Substitutions in a minibinder against the pEK499-p136 HEPN protein

The target was the bacterial pEK499-p136 HEPN domain-containing protein.

Target sequence: MYNFRHHNVHLPIMSFNSNFDRAFIDRSLQLVQEYTGPHDATLLLNCLLGLLIVPKESCLASIPKKPIEDLASWGISPSAITAFGRADREDEDPHNLRGLVWRLRNSVAHFRFRPEPEDGEVVAFHFHDKSGFKATVQLSELRIFVERLAKHVREL

Starting binder sequence: MKAEEVVKKVIEYLEKGDKEGLKEFLKKVRKEKGNDEEFKKELREIKDYYKEKGDEEGVVALSFVLTQVKYPEHFSIEKFILFLEKEGFFADN

A model of the two together, with the target as the first chain:
């Protein structure tokens, strides 16, 4: 089978509704708020991935540059971030919420993460990217972060 | 089975609203391809195709499929089908 990079392979355009980006955000927020089952990394990871990819990059640029020390309302402990990695520009300080969001996006968009199991259950995710970013986010932290991110993107 | 064929079948199941069919199909794909690095590379190339076309829904949907083949022992297809249903990816019959 030929690789579609090298040939004009036509794949169906995936269009599920006329307001996919808004509907996806609303439904992701509902899912996170209504979830009461056991820890399920599958739901949270897919919500995170969608919320970081579906909105336009300009929407992610609206994320405030809240200092890492003040991230409690977004769920992620400062100690979860073991390395922030290189800034995209020498004069940019990436040690803020917006910098974290971009690093998480790069990590999930390129599948640079691994689950951390404990007794057969996923309890955390290790995220990384090519900048040298490294974070270990507990599943409970991820839930709060995903909910807060969804609320932020919905209000844009 | 090639990644292109997998993507086409996933789309067919979504368009039919066939949740059980997609569940059984993804179990087969994960069993046969979960440790196949060439297959995962093929899926990335299809994602890039959708990105080049500006099909953001295709990029998102394919990214979700990729999560199901990475670390197959740790992710639940049943919860993934629930996610897809809740997010409205299945057509109404």
């Amino acid at each position: 089978m030929y690789n579609f990079r090298h040939h004009n392979v036509h794949l169906p355009i995936m269009s599920f509704n006329s307001n996919f980006d808004r509907a996806f955000i609303d439904r992701s927020l509902q899912l996170v708020q209504e979830y009461t089952g056991p820890h399920d990394a599958t739901l949270l990871l897919n919500c995170l991935l969608g919320l970081l990819i579906v909105p336009k990059e300009s929407c992610l640029a609206s994320i405030p540059k809240k200092p890492i020390e003040d991230l409690a309302s977004w769920g992620i402990s400062p100690s979860a971030i073991t390395a922030f990695g290189r800034a995209d520009r020498e004069d940019e300080d990436p040690h803020n919420l917006r910098g974290l969001v971009w690093r998480l996006r790069n990590s999930v968009a390129h599948f640079r993460f691994r689950p951390e199991p404990e007794d057969g259950e996923v309890v955390a995710f290790h995220f990384h990217d090519k900048s040298g970013f490294k974070a270990t986010v507990q599943l409970s932290e991820l839930r709060i972060f995903v909910e807060r991110l969804a609320k932020h993107v919905r209000e844009l | 089975m090639k990644a292109e064929e997998v993507v086409k079948k996933v789309i067919e199941y979504l368009e039919k609203g066939d949740k059980e069919g997609l569940k059984e199909f993804l179990k087969k794909v994960r069993k046969e391809k979960g440790n196949d690095e060439e297959f995962k590379k093929e899926l990335r190339e299809i994602k890039d195709y959708y990105k080049e076309k500006g099909d953001e829904e295709g990029v998102v949907a394919l990214s979700f499929v990729l999560t199901q083949v990475k670390y197959p022992e740790h992710f639940s297809i049943e919860k993934f089908i629930l996610f897809l249903e809740k997010e409205g990816f299945f057509a109404d019959n």

All structures and effects on binding described here were computed, not measured in an experiment.

The first step combined A61V, K70I and F83I, and was expected to reduce affinity relative to the starting binder, the initial reference. Binder Phe83 had nestled against target Phe24, Leu31, Asn46 and Cys47, Lys70 had hydrogen-bonded to the backbone of target Phe111, and Ala61 had only grazed target Met14. The variant could not be placed reliably, and no single substitution could be blamed.

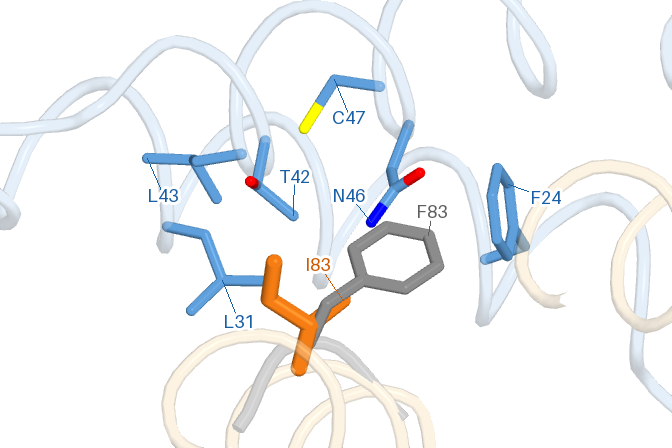
F83I near target Phe24, Leu31, Asn46 and Cys47, with the old side chain gray, the new one orange and target residues blue. Each close-up shows one of several predicted models, with close polar atoms joined by dashes; the description keeps to bonds found in a majority of the models.

H74Y was also expected to reduce affinity. In a binder loop, His74 had rested against target Pro115, Pro117 and Val122. The larger tyrosine may have fitted this spot poorly, although its placement was uncertain.

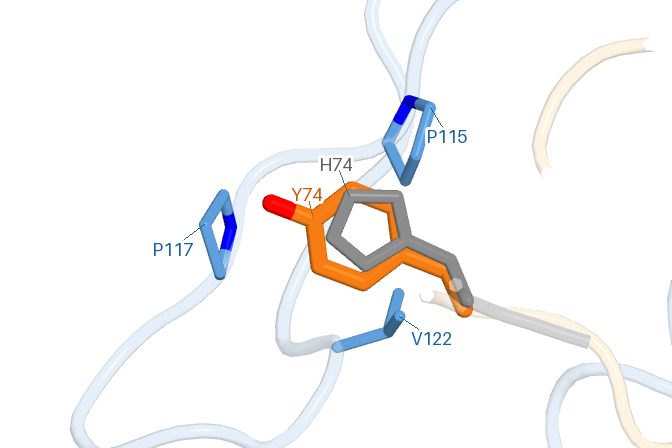
H74Y beside target Pro115, Pro117 and Val122.

Together, E56Q, F80Y and F83R were expected to reduce affinity sharply. Binder Glu56 had made only glancing contact, whereas Phe80 and Phe83 in helix 5 both met target Asn46. No dependable complex emerged, but putting charged arginine into the largely nonpolar site of Phe83 was a plausible cost.

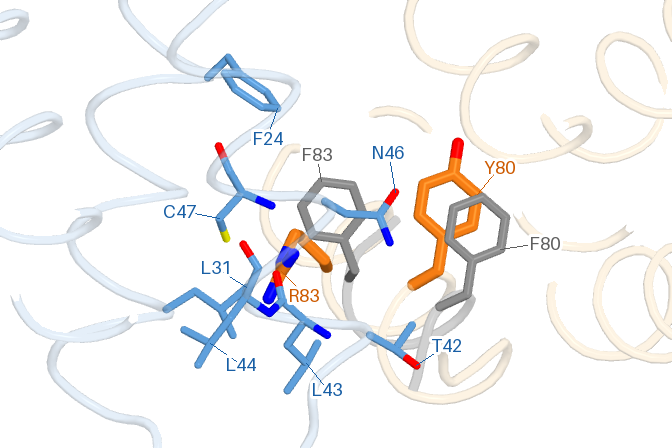
F83R and F80Y overlaid on the reference pose, near target Phe24, Leu31 and Asn46.

Next came K8E, E57N and V60A, with a large expected reduction in affinity. Binder Lys8 had touched target Leu11, and Val60 had met target Ile53 and Val54. Binder Glu57 had lain along target Met14, Ser15, Phe16 and Phe20, hydrogen-bonding to the Ser15 backbone. Without a trustworthy pose, it was unclear which contacts had suffered.

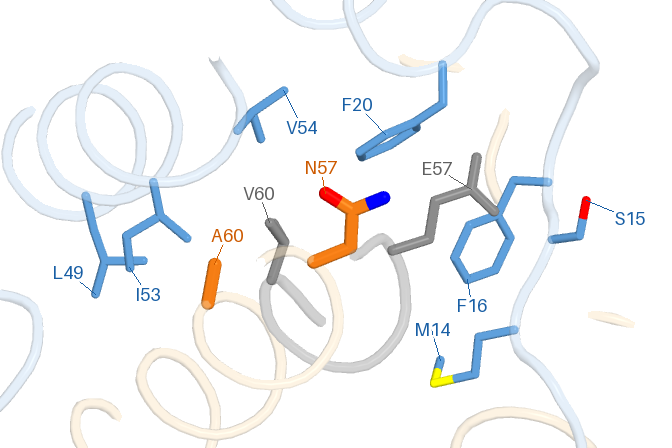
E57N and V60A overlaid on the reference pose, near target Ser15, Phe20, Ile53 and Val54.

Affinity was expected to fall with Y71R. The binder's Tyr71 had lain against target Phe113, Arg114 and Pro115 and hydrogen-bonded to the Phe113 backbone. Flexible, charged arginine may have been a poor replacement for that ring, though the new arrangement was unresolved.

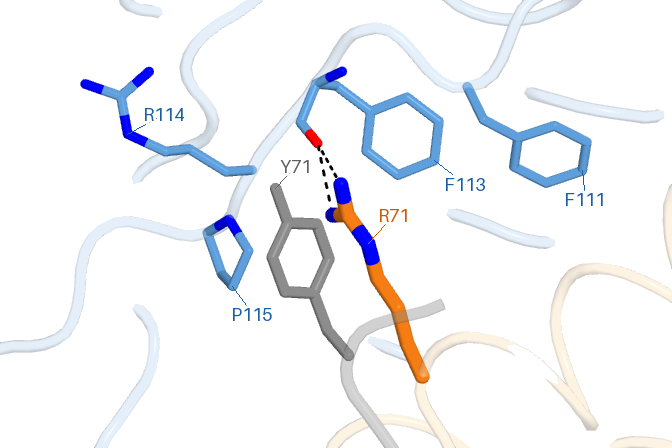
Y71R beside target Phe111, Phe113, Arg114 and Pro115.

The combination of V59Y, L82Y and K86F was expected to enhance affinity greatly. In binder helix 4, Tyr59 packed against target Ile53, which valine had scarcely reached. In helix 5, Tyr82 met target Leu31 where leucine had made no lasting contact, and Phe86 covered target Arg27, Gln30 and Leu31 where lysine had met only Leu31.

The three rings probably buried more target surface, though their contributions could not be separated. Elsewhere, binder Thr67 and Lys70 gained packing against target Phe111, while binder Lys47 lost its hydrogen bond to the backbone of target Ala109. This variant became the reference.

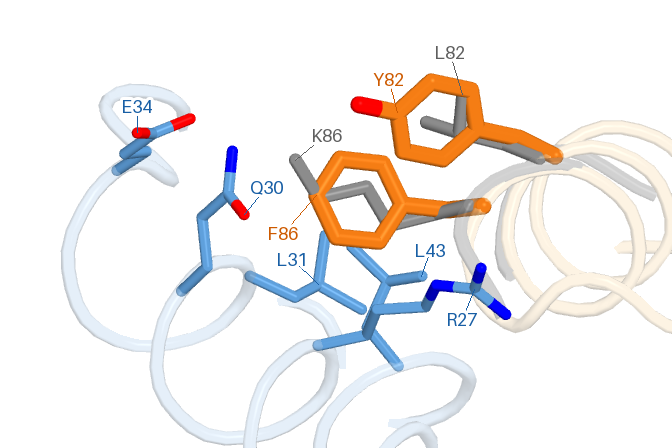
K86F and L82Y near target Arg27, Gln30, Leu31 and Leu43.

V60I left expected affinity essentially unchanged. The binder's valine had touched target Phe20, Ile53 and Val54, and isoleucine kept the latter two. Its extra carbon apparently offered no net benefit, so the reference kept valine.

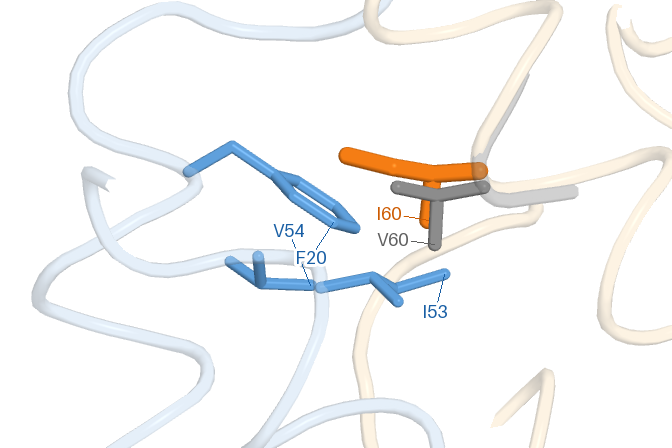
V60I among target Phe20, Ile53 and Val54.

S76Y was expected to reduce affinity severely. Ser76, in the binder loop before helix 5, had hydrogen-bonded through its backbone to target Thr42, which tyrosine merely brushed. The binder shifted, losing hydrogen bonds from its Thr67 to target Asn46 and from its Tyr71 to target Phe113. The ring probably lacked room.

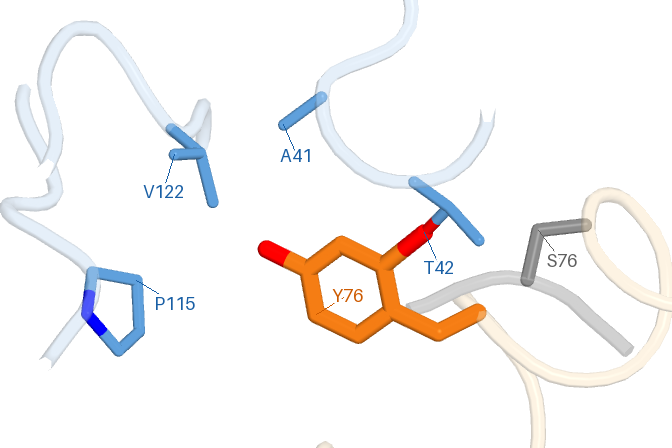
S76Y near target Ala41, Thr42, Pro115 and Val122.

With T67Y, a steep reduction in affinity was again expected. The new tyrosine in binder helix 4 reached target Leu45, Leu49, Val108, Phe111 and Phe113 and hydrogen-bonded to the Val108 backbone. However, threonine's hydrogen bond to target Asn46 disappeared, as did the packing of binder Phe64 against target Gly50 and binder Phe80 against target Asn46. The added contacts seemingly came at the expense of a close fit nearby.

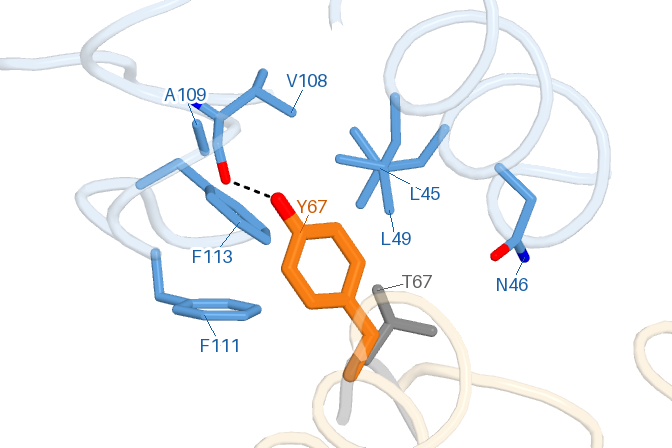
T67Y among target Leu45, Asn46, Leu49, Val108 and Phe111.

A step joining E42Q, Y50W and F89L was expected to reduce affinity. Binder position 42 made no stable contact with either side chain. Binder Tyr50 had touched target Pro12 and hydrogen-bonded to its backbone, whereas tryptophan met target Phe4. Binder Phe89 had packed against target Phe20 and Phe24, while leucine only skimmed target Ile13. Either loss could have mattered.

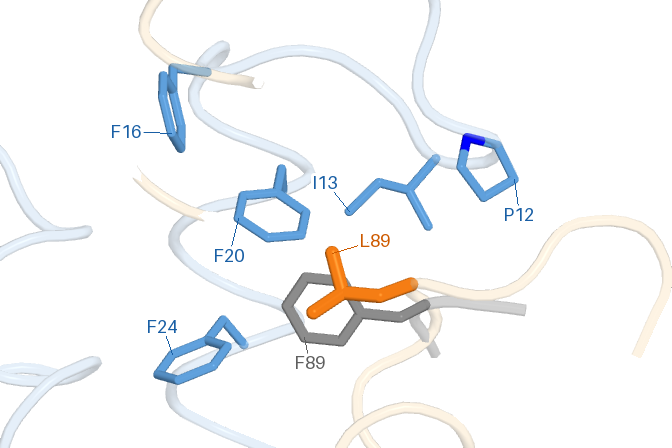
F89L near target Ile13, Phe20 and Phe24.

On its own, V60A was expected to enhance affinity, and it was carried into the reference. Alanine kept contact with target Phe20 but gave up Ile53 and Val54. Meanwhile, binder Lys79 gained a hydrogen bond to target Tyr35, and binder Tyr82 reached target Leu43. A smaller side chain may have let the helices settle more favorably. This also cast suspicion on K8E or E57N in the earlier combination, although the reference had changed since then.

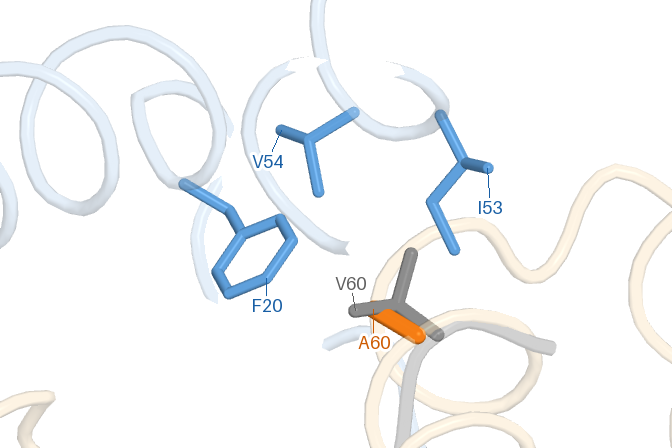
V60A among target Phe20, Ile53 and Val54.

Y71F made little difference to expected affinity and was not kept. Removing the hydroxyl cost hydrogen bonds to the backbones of target Phe111 and Phe113, but the ring still lay against Phe113 and Pro115. Packing thus seemed to be this position's main contribution.

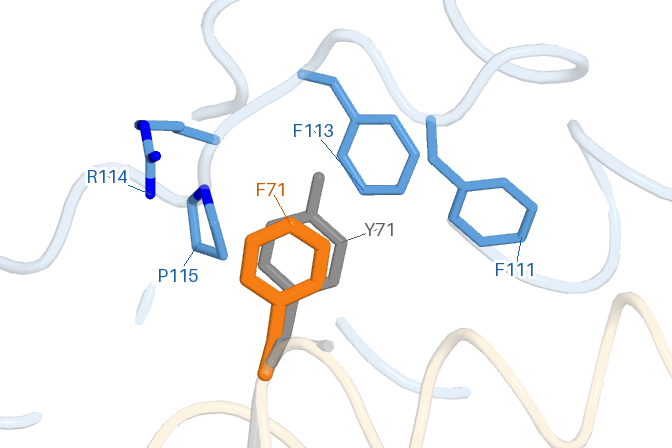
Y71F beside target Phe111, Phe113 and Pro115.

When Y59A, Y71F and F86L were combined, they were expected to reduce affinity substantially. Binder Ala59 no longer reached target Ile53. Binder Leu86 kept contact with target Leu31 and formed a backbone hydrogen bond to Arg27, but lost the packing against Arg27 and Gln30. Binder Phe71 stayed against target Phe113 and Pro115. Since Y71F alone had been neutral, the loss of one or both rings at 59 and 86 was the likelier cause.

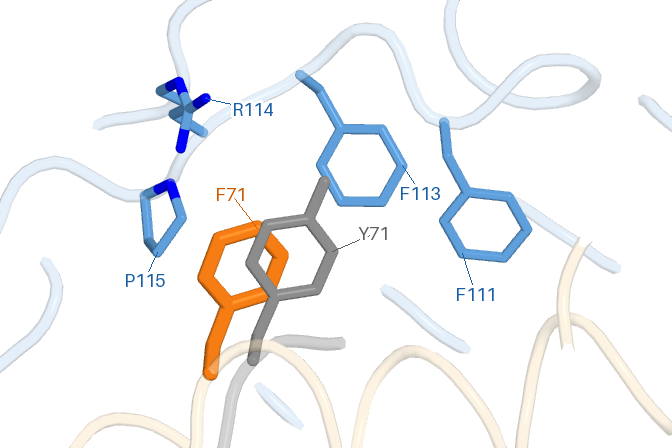
Y71F in the combined variant, beside target Phe113, Arg114 and Pro115.

For S76F, the expected reduction in affinity was large. Phenylalanine touched target His39, but the backbone hydrogen bond to target Thr42 vanished. As with tyrosine, the binder moved and its Thr67 lost the bond to target Asn46, suggesting that bulk was the shared problem.

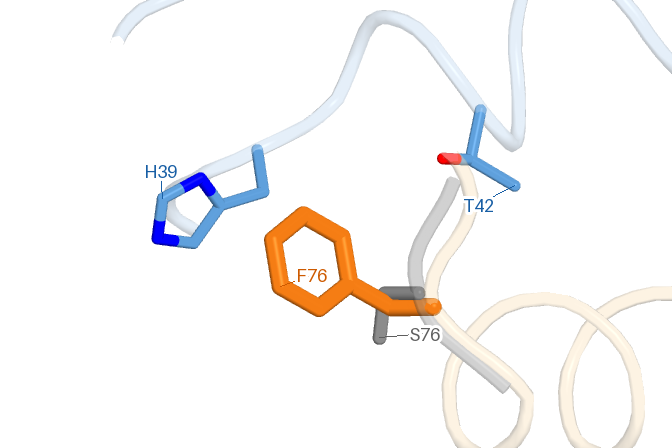
S76F near target His39 and Thr42.

K47E, Y82A and F86Y were jointly expected to reduce affinity markedly. Binder Lys47 had only grazed target Ala109 and Phe111, while binder Tyr82 and Phe86 had both covered target Leu31. Trimming Tyr82 to alanine plausibly removed useful packing, but the complex was too uncertain to confirm this.

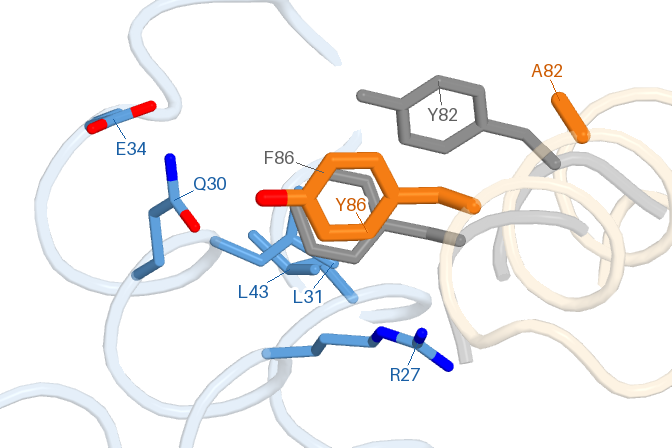
F86Y and Y82A near target Arg27, Gln30, Leu31 and Leu43.

A60E was expected to reduce affinity strongly. The binder's alanine had sat against target Phe20, in a nonpolar site where a longer, charged side chain would probably be costly to bury. No reliable pose was obtained.

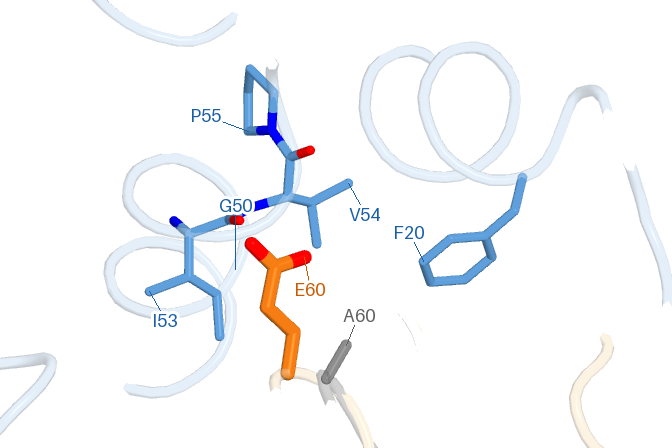
A60E overlaid on the reference pose, near target Phe20, Ile53 and Val54.

The best design overall carried V59Y, V60A, L82Y and K86F, which together were expected to enhance affinity greatly over the start. Its interface was predicted with confidence.

Final binder sequence: MKAEEVVKKVIEYLEKGDKEGLKEFLKKVRKEKGNDEEFKKELREIKDYYKEKGDEEGYAALSFVLTQVKYPEHFSIEKFIYFLEFEGFFADN

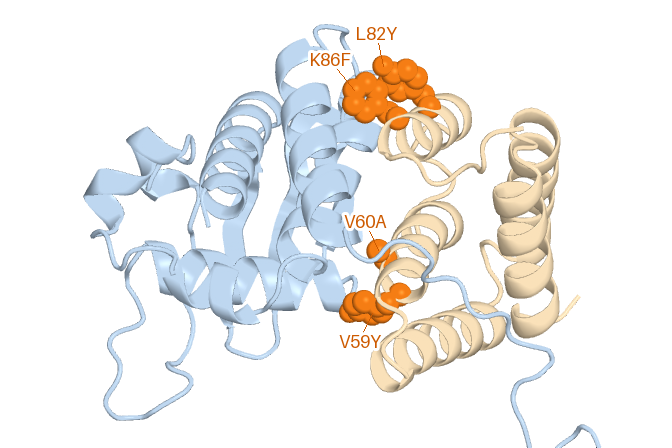
The final complex, with the target pale blue, the binder pale orange and side chains that differ from the start as orange spheres.

The predictions favored a binder that covered the target's nonpolar helical surfaces with aromatic side chains. Binder Tyr82, Phe83 and Phe86 gathered around target Leu31, Tyr59 met target Ile53, and Phe64 and Phe80 packed against target Asn46, though none was tested alone. Near target Pro115, either tyrosine or phenylalanine suited binder position 71, and histidine was preferred to tyrosine at 74.

Between these rings, the predictions favored small binder residues: alanine at 60 against target Phe20, threonine at 67 bonding to target Asn46, and serine at 76 with its backbone bonded to target Thr42. They disfavored aromatic bulk at 67 or 76, glutamate at 60, arginine at 71, and combinations that stripped rings from the contact face.